The starting design is a 124-residue nanobody (VHH) directed at RelE from Nocardiopsaceae, the mRNA-degrading endonuclease of a RelBE toxin-antitoxin system.

Target sequence: MTIRSVLWTPEAQAVAQKLPRNLRKQVRESLAALATGPIPPDNASPDMGVPDAYHVITSERTMIVGVYENEVRVWVIRVNT

Starting design: QVKLEESGGGSVQTGGSLRLTCAASGRTSSIKSVGWFRQAPGKEREFVSGIIGLRGLTGYADSVKGRFTISRDNAKNTVDLQMNSLKPEDTAIYYCAAATRNDLSPFPEDYDYWGQGTQVTVSS

Predicted starting complex, target first:
């Protein structure tokens, strides 16, 4: 079993830095699951146009990630209103 | 065990430059990423910049992008943060942090080793 690397775009990092404590916990938990879990991931919806891209959605925020054999890439975090 | 030591802090006027160095010692083969965080009075520790070990990928907070440059010196086993065009808002204690996971996380909770910090003060 391989534990995947997690990489972040500057835009996603900026949003992550400003998250309130409860959303930080959610994001960290989701990424831990993606780093060690199956492909396709159990906690995400596949993107219709981009291979290996997934949407990780809760009522509070959406993450757009790429999930590959050896890495997870966090492309976007949007906080919902 | 891994030990991190920061150096290069000090006082400078607005527009000045400083170069911070993080030196790692001990069982450093386990380190996968190094980050710089800072903490201003009354604020939480925030991500400034980071670098993933062997891959050399870098990341920057929006507030420092274009002004700060992180680099690694393999010969010295150090990670440097070159800080240019400094502003009073950059005043903080700067911490070096290292993680054993390949994650350039902006979350302090994901870093396993921390230096003791070095003060940077930028005056008007």
């Amino acid at each position: 079993m391989t534990i995947r690397s997690v990489l972040w775009t500057p835009e996603a990092q900026a949003v992550a830095q400003k998250l309130p404590r409860n959303l930080r916990k959610q994001v960290r938990e989701s990424l831990a699951a993606l780093a060690t879990g199956p492909i396709p991931p159990d906690n995400a919806s596949p993107d219709m146009g981009v291979p290996d891209a997934y949407h990780v959605i809760t009522s509070e925020r959406t993450m757009i990630v790429g999930v590959y054999e050896n890495e997870v890439r966090v492309w976007v975090i949007r906080v919902n209103t | 065990q891994v030990k991190l030591e920061e150096s290069g802090g000090g006082s400078v006027q607005t527009g000045g430059s400083l170069r911070l160095t993080c030196a790692a010692s001990g069982r450093t083969s386990s380190i996968k990423s190094v980050g710089w965080f800072r903490q201003a009075p009354g604020k939480e520790r925030e991500f400034v910049s980071g670098i993933i070990g062997l891959r050399g990928l870098t990341g920057y907070a929006d507030s420092v992008k274009g002004r700060f440059t992180i680099s690694r010196d393999n010969a010295k086993n150090t990670v440097d943060l070159q800080m240019n065009s400094l502003k009073p808002e950059d005043t903080a204690i700067y911490y070096c942090a290292a993680a054993t996971r390949n994650d350039l996380s902006p979350f302090p909770e994901d870093y396993d080793y921390w230096g003791q910090g070095t003060q940077v003060t930028v005056s008007s």

All structures here are computed, and calculation rather than experiment decides whether a mutation strengthens binding, weakens it or leaves it alone. Residues are numbered sequentially along each chain, not by an antibody scheme.

The nanobody sits across a target strand and the neighbouring helices. In CDR3, Asn102 and Leu104 form backbone hydrogen bonds with target Val6, while Asp103 and Pro106 meet target Trp8. Phe107 lies between the strand and the helices, and Glu109 and Asp110 form salt bridges with target Arg24 and Arg28, respectively. In CDR2, Arg55 pairs with target Glu71 and Leu57 rests on target Leu7. From the framework, Glu44 reaches target Arg24, and Phe47 contacts target Gln13 and Gln17.

## Candidate 1: L104V

L104V leaves the modelled interaction about as strong as before. Valine keeps the backbone hydrogen bond to target Val6 and adds one from its backbone to target Trp8. Main-chain bonding probably explains why a shorter aliphatic side chain is tolerated. The starting design remains the running best.

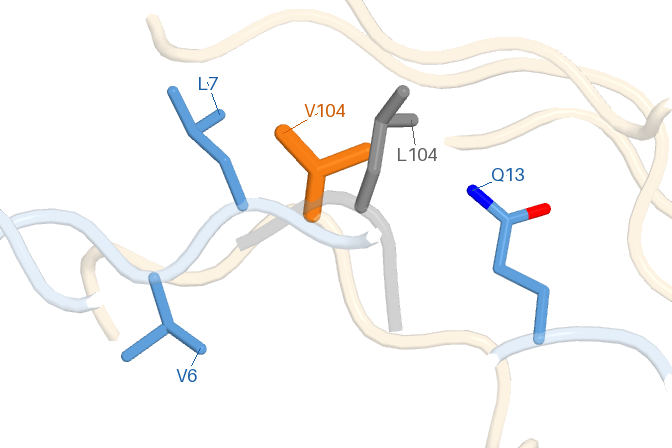
L104V beside target Val6, Leu7 and Gln13, with the old side chain gray, the new one orange and target residues blue. Only one of the repeated predictions is pictured each time, with dashes for its possible hydrogen bonds; only those that persist from model to model count as bonds in the text.

## Candidate 2: L57G

With L57G, the modelled interaction gets weaker. Glycine removes the CDR2 side chain that lay against target Leu7, and the candidate cannot be placed reliably on the target. Lost hydrophobic contact or a more flexible backbone could be responsible.

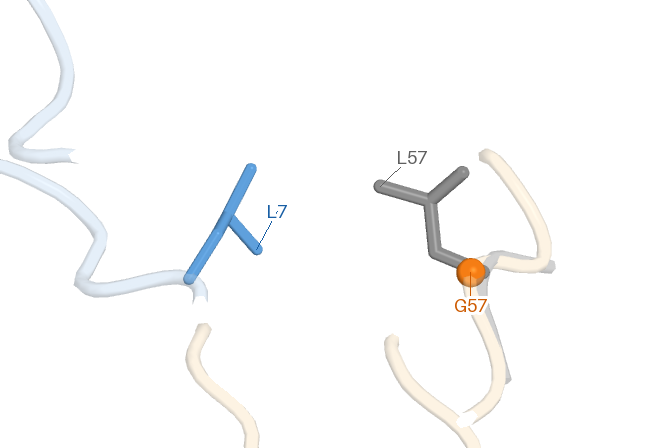
L57G, laid onto the earlier design's pose, near target Leu7.

## Candidate 3: P106L

P106L weakens the modelled interaction. The proline ring sits against target Trp8 and restricts the CDR3 backbone. Leucine is also hydrophobic but lacks that restraint, so loop shape may matter here, although no dependable pose is available to confirm it.

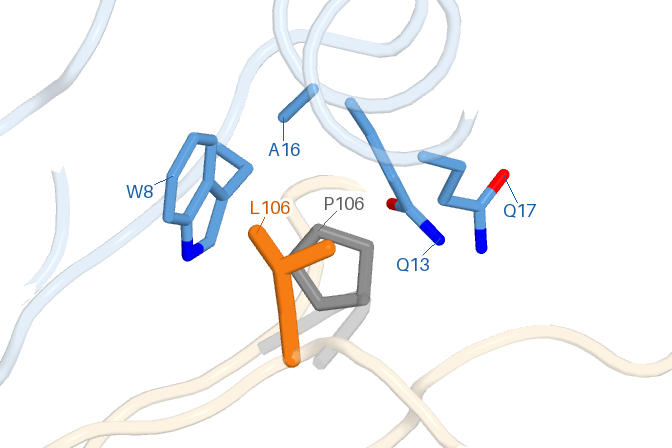
P106L with target Trp8, Gln13, Ala16 and Gln17.

## Candidate 4: G59D

The modelled interaction is weaker after G59D. This CDR2 glycine has no consistent target contact, and the aspartate variant has an uncertain binding mode. No lost contact explains the result, but a carboxylate may be hard to accommodate near target Trp8 and Gln13.

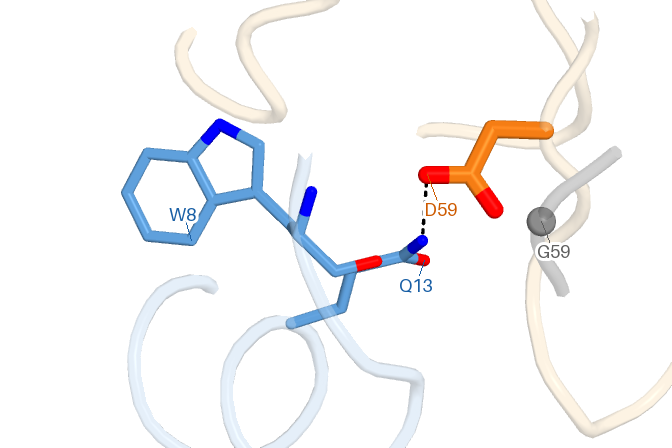
G59D near target Trp8 and Gln13.

## Candidate 5: E109R

E109R gives a weaker modelled interaction. Binder Glu109 forms a salt bridge with target Arg24 and leans on target Arg28, whereas the arginine variant finds no well-defined pose. Reversing the charge probably replaces attraction with repulsion along this basic helix.

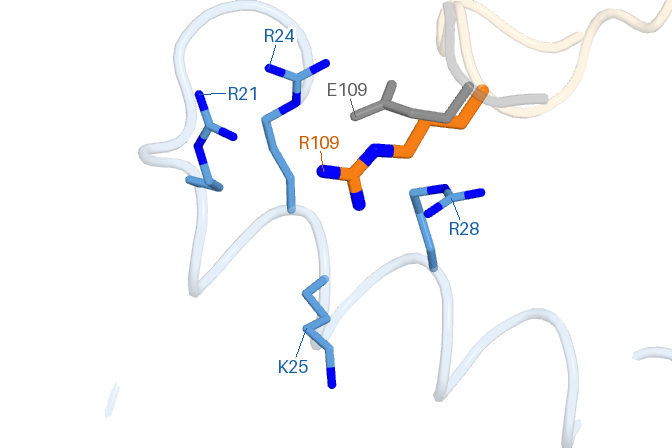
E109R, laid onto the earlier design's pose, with target Arg21, Arg24, Lys25 and Arg28.

## Candidate 6: G59S

G59S makes no appreciable difference to the modelled interaction. Serine adds a hydrogen bond to target Gln13 that glycine lacked, while binder Arg55 loses its salt bridge with target Glu71. The two changes may offset each other. A small neutral side chain seems to fit better than aspartate, but the mutation is not kept.

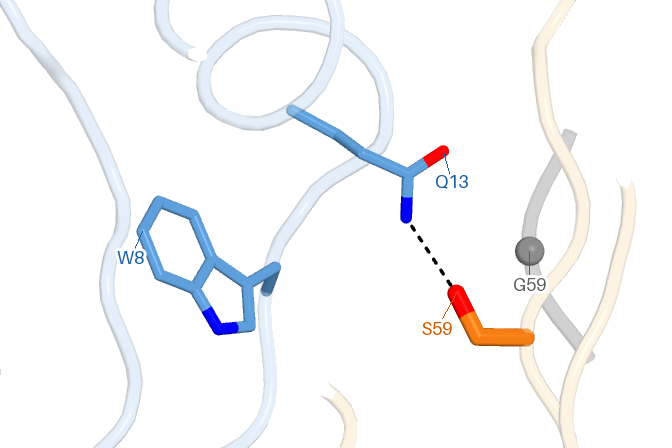
G59S near target Trp8 and Gln13.

## Candidate 7: D110T

With D110T, the modelled interaction gets much stronger. The CDR3 aspartate lay against target Arg28 and formed a salt bridge with it, while threonine only grazes that residue. The contacts alone do not explain the gain. One possibility is that the salt bridge did not repay the cost of stripping water from a charged group, and that a small neutral polar residue suits the loop better. This candidate becomes the running best.

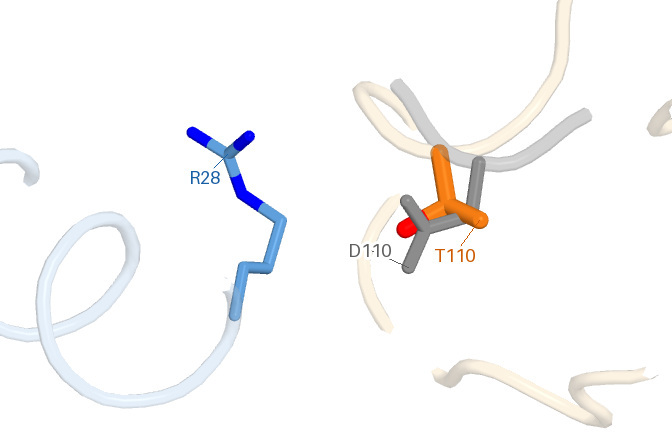
D110T beside target Arg28.

## Candidate 8: T110W

T110W makes the modelled interaction much weaker. Threonine's light contact with target Arg28 gives way to an unresolved binding mode. The large indole may crowd that arginine or distort CDR3.

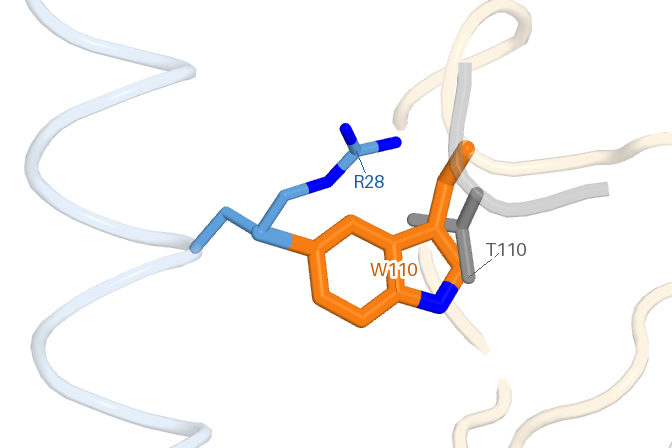
T110W beside target Arg28.

## Candidate 9: L104F

The modelled interaction weakens sharply with L104F. In the running best, binder Leu104 bonds to the backbone of target Val6 and rests against target Leu7. The phenylalanine variant cannot be positioned with confidence. Since valine was tolerated earlier, the site appears to accept aliphatic side chains but lack room for an aromatic ring.

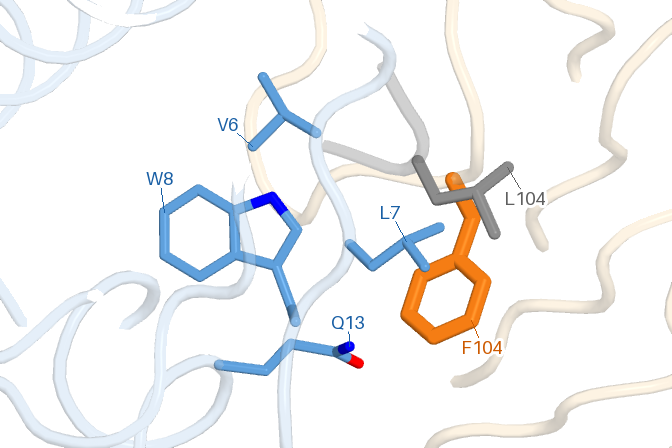
L104F with target Val6, Leu7, Trp8 and Gln13.

## Candidate 10: T110I

T110I yields a far weaker modelled interaction. Isoleucine presses against target Arg28, which threonine only brushed. Binder Glu109 gains contact and a salt bridge with the same arginine, while binder Glu44 loses its bridge to target Arg24. These exchanges do not clearly account for so large a drop. Taken with aspartate and tryptophan, the result suggests that position 110 prefers a small, uncharged, polar side chain, and Thr110 stays.

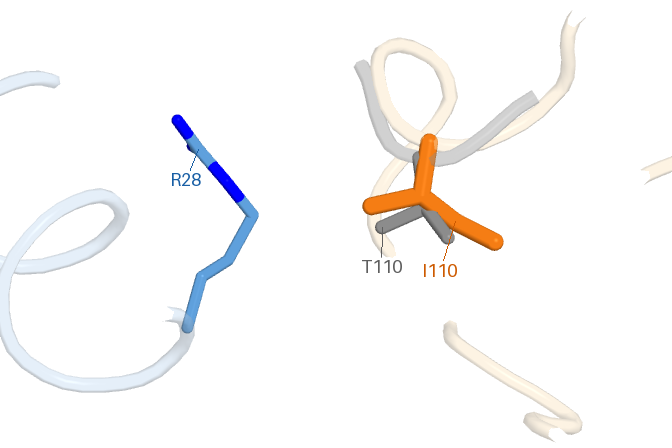
T110I beside target Arg28.

## Candidate 11: D103L

After D103L, the modelled interaction is much weaker. Asp103 in CDR3 touches target Val6 and hydrogen-bonds to target Trp8. A leucine side chain cannot make that bond, which may be why this candidate has no reliable pose.

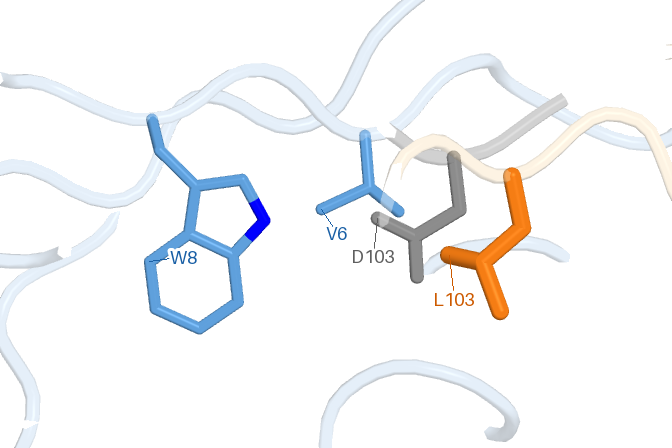
D103L with target Val6 and Trp8.

## Candidate 12: F107L

F107L strengthens the modelled interaction. The CDR3 phenylalanine contacted target Trp8, Ala16, Arg24, Val27 and Arg28, and leucine keeps only Ala16, Arg24 and Arg28. Binder Glu109 also comes to rest against target Arg28. The smaller side chain may fit more easily between the alanine and the aliphatic stems of the arginines, letting the loop settle. Leu107 joins Thr110 in the running best.

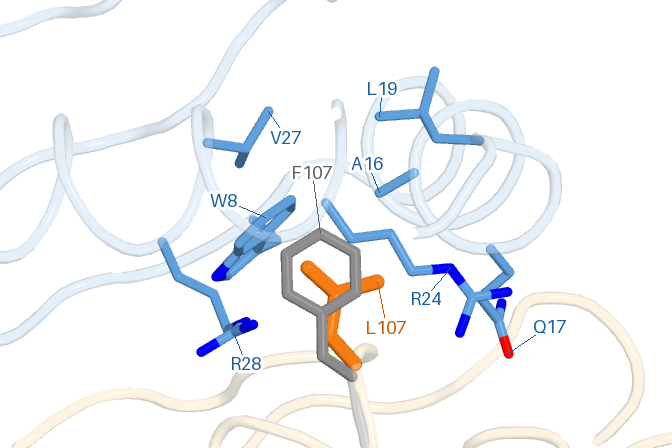
F107L among target Trp8, Ala16, Arg24, Val27 and Arg28.

## Candidate 13: N102M

The modelled interaction gets stronger with N102M. Like asparagine, methionine lies against target Ser5 and keeps the backbone hydrogen bond with target Val6, but it also reaches target Ile3. Binder Arg55 gains a hydrogen bond to the backbone of that isoleucine. The longer, flexible side chain plausibly extends hydrophobic contact past the end of the strand, and the mutation is carried forward.

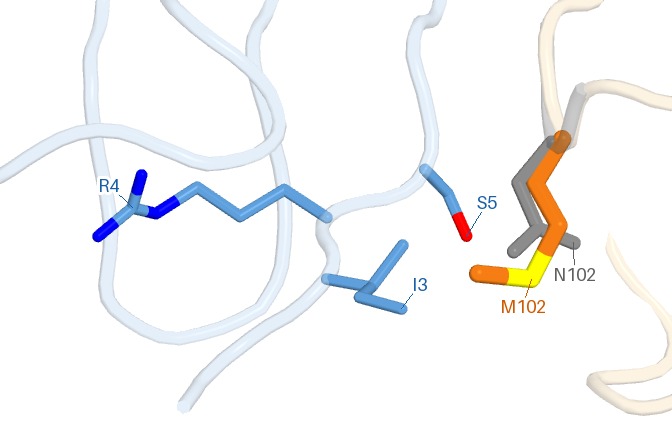
N102M with target Ile3, Arg4 and Ser5.

## Candidate 14: D103H

D103H greatly weakens the modelled interaction. Aspartate engages target Val6 and Trp8, whereas histidine leaves the nanobody's placement in doubt. Histidine can form hydrogen bonds, so polarity alone seems insufficient, and the carboxylate's charge or compact shape probably matters.

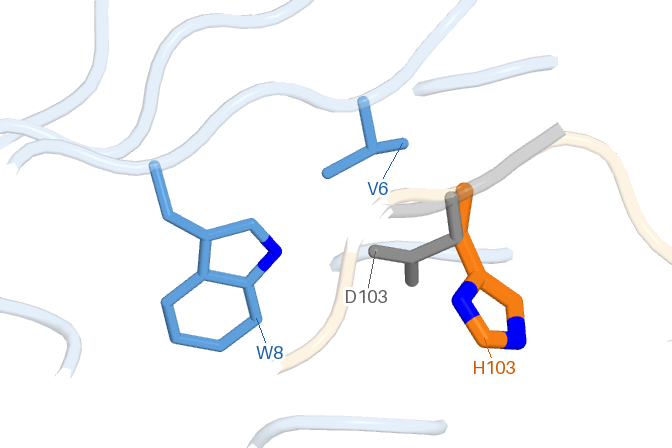
D103H, laid onto the earlier design's pose, with target Val6 and Trp8.

## Candidate 15: S105I

With S105I, the modelled interaction becomes far weaker. This CDR3 serine makes only marginal contact with target Trp8, yet the isoleucine variant has no trustworthy pose. A branched hydrophobic side chain may crowd the interface or disturb the loop, so a lightly contacting position is not necessarily free to change.

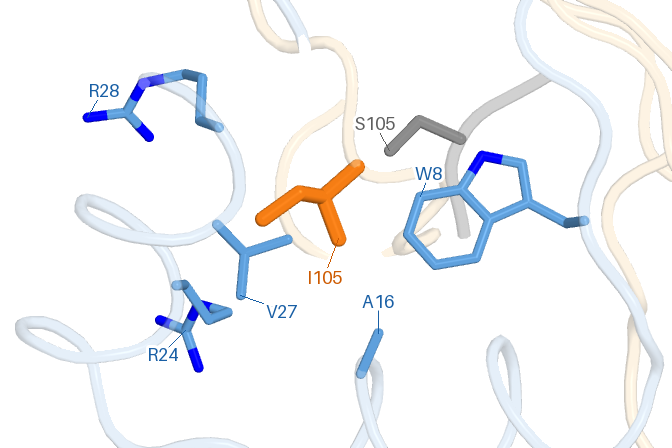
S105I near target Trp8, Ala16, Arg24, Val27 and Arg28.

## Candidate 16: P106V

P106V leaves the modelled interaction much weaker. Binder Pro106 now nestles against target Trp8, Gln13 and Gln17, and no clear arrangement emerges with valine. Neither leucine nor the similarly sized valine replaces it, which points to the ring's shape and backbone restraint as the likely requirement.

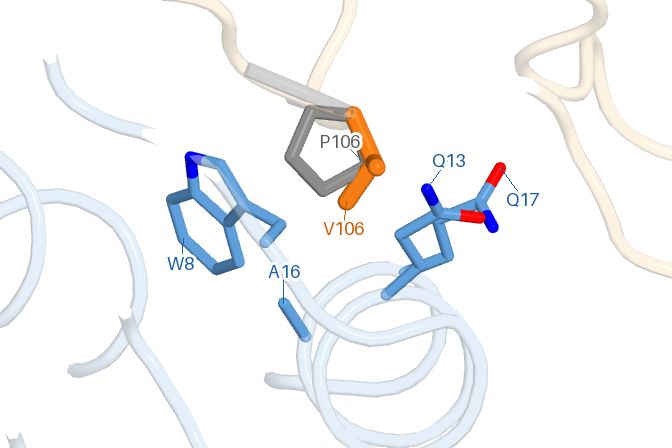
P106V, laid onto the earlier design's pose, with target Trp8, Gln13, Ala16 and Gln17.

## Candidate 17: D103E

D103E produces a weaker modelled interaction. Glutamate preserves the contact with target Val6 and the hydrogen bond to target Trp8. However, binder Ile52 and Met102 lose contact with target Ser5, and binder Tyr60 loses its backbone hydrogen bond to target Gln13. The extra methylene may shift the nanobody enough to loosen these other sites.

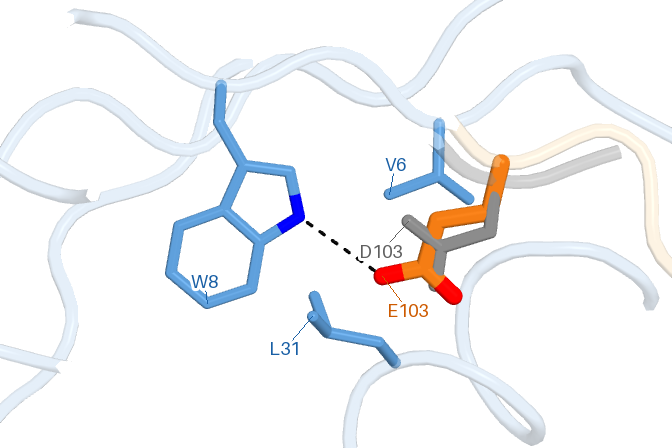
D103E with target Val6, Trp8 and Leu31.

## Candidate 18: R55L

The modelled interaction is far weaker with R55L. In the running best, this CDR2 arginine hydrogen-bonds to target Ser5 and to the backbones of target Ile3 and Asn70. Leucine has neither the reach nor the side-chain donors for that network, a likely reason why its pose is uncertain.

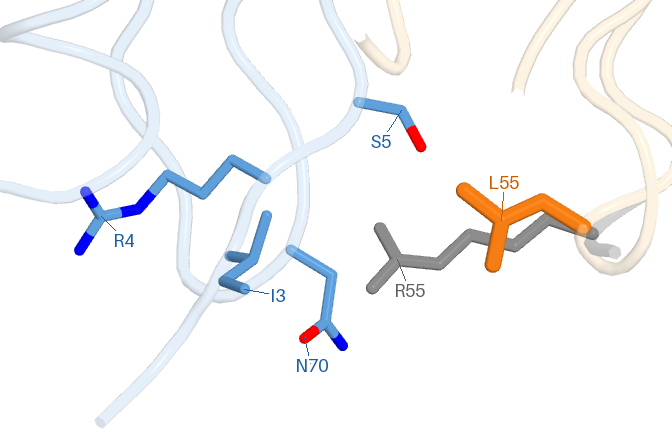
R55L, laid onto the earlier design's pose, with target Ile3, Arg4, Ser5 and Asn70.

## The resulting design

The best design overall is candidate 13, which carries N102M + F107L + D110T. Its modelled interaction is much stronger than that of the starting design, and its interface is predicted with confidence.

Final sequence: QVKLEESGGGSVQTGGSLRLTCAASGRTSSIKSVGWFRQAPGKEREFVSGIIGLRGLTGYADSVKGRFTISRDNAKNTVDLQMNSLKPEDTAIYYCAAATRMDLSPLPETYDYWGQGTQVTVSS

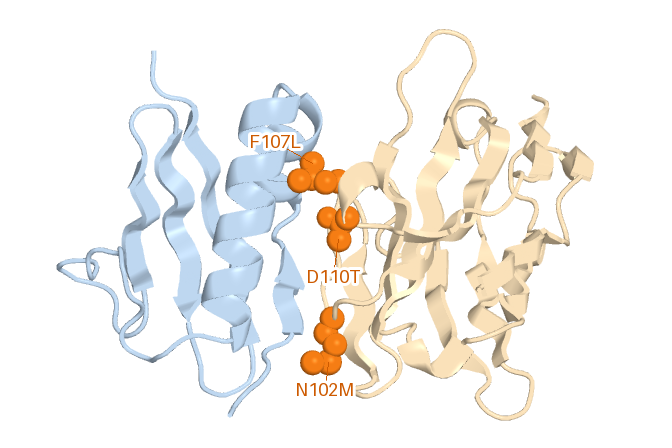
The whole final complex, with the target pale blue, the binder pale orange and side chains that differ from the start as orange spheres.

## What the predictions favor

The predictions favor a CDR3 that bonds to the backbone of target Val6 through binder positions 102 and 104. Methionine at 102 extends the contact to target Ile3, aspartate at 103 engages target Trp8, and a modest aliphatic residue suits 104. Serine at 105 and proline at 106 are preferred, probably for loop shape.

Against the target helices, the favored binder residues are leucine at 107, glutamate at 109 to pair with target Arg21 and Arg24, and small, neutral threonine at 110. In CDR2, Arg55 supplies hydrogen bonds, Leu57 covers target Leu7, and position 59 accepts glycine or serine. Binder Phe47, Ile52, Tyr60 and Asp62 complete the interface but are untested.

The predictions argue against an aromatic ring at binder position 104, bulkier hydrophobic residues at 105 or 110, negative charge at 59, positive charge at 109, and replacing Arg55, Leu57, Asp103 or Pro106. They also caution against maximizing contacts, since the favored side chains at 107 and 110 touch less of the target than those they replace.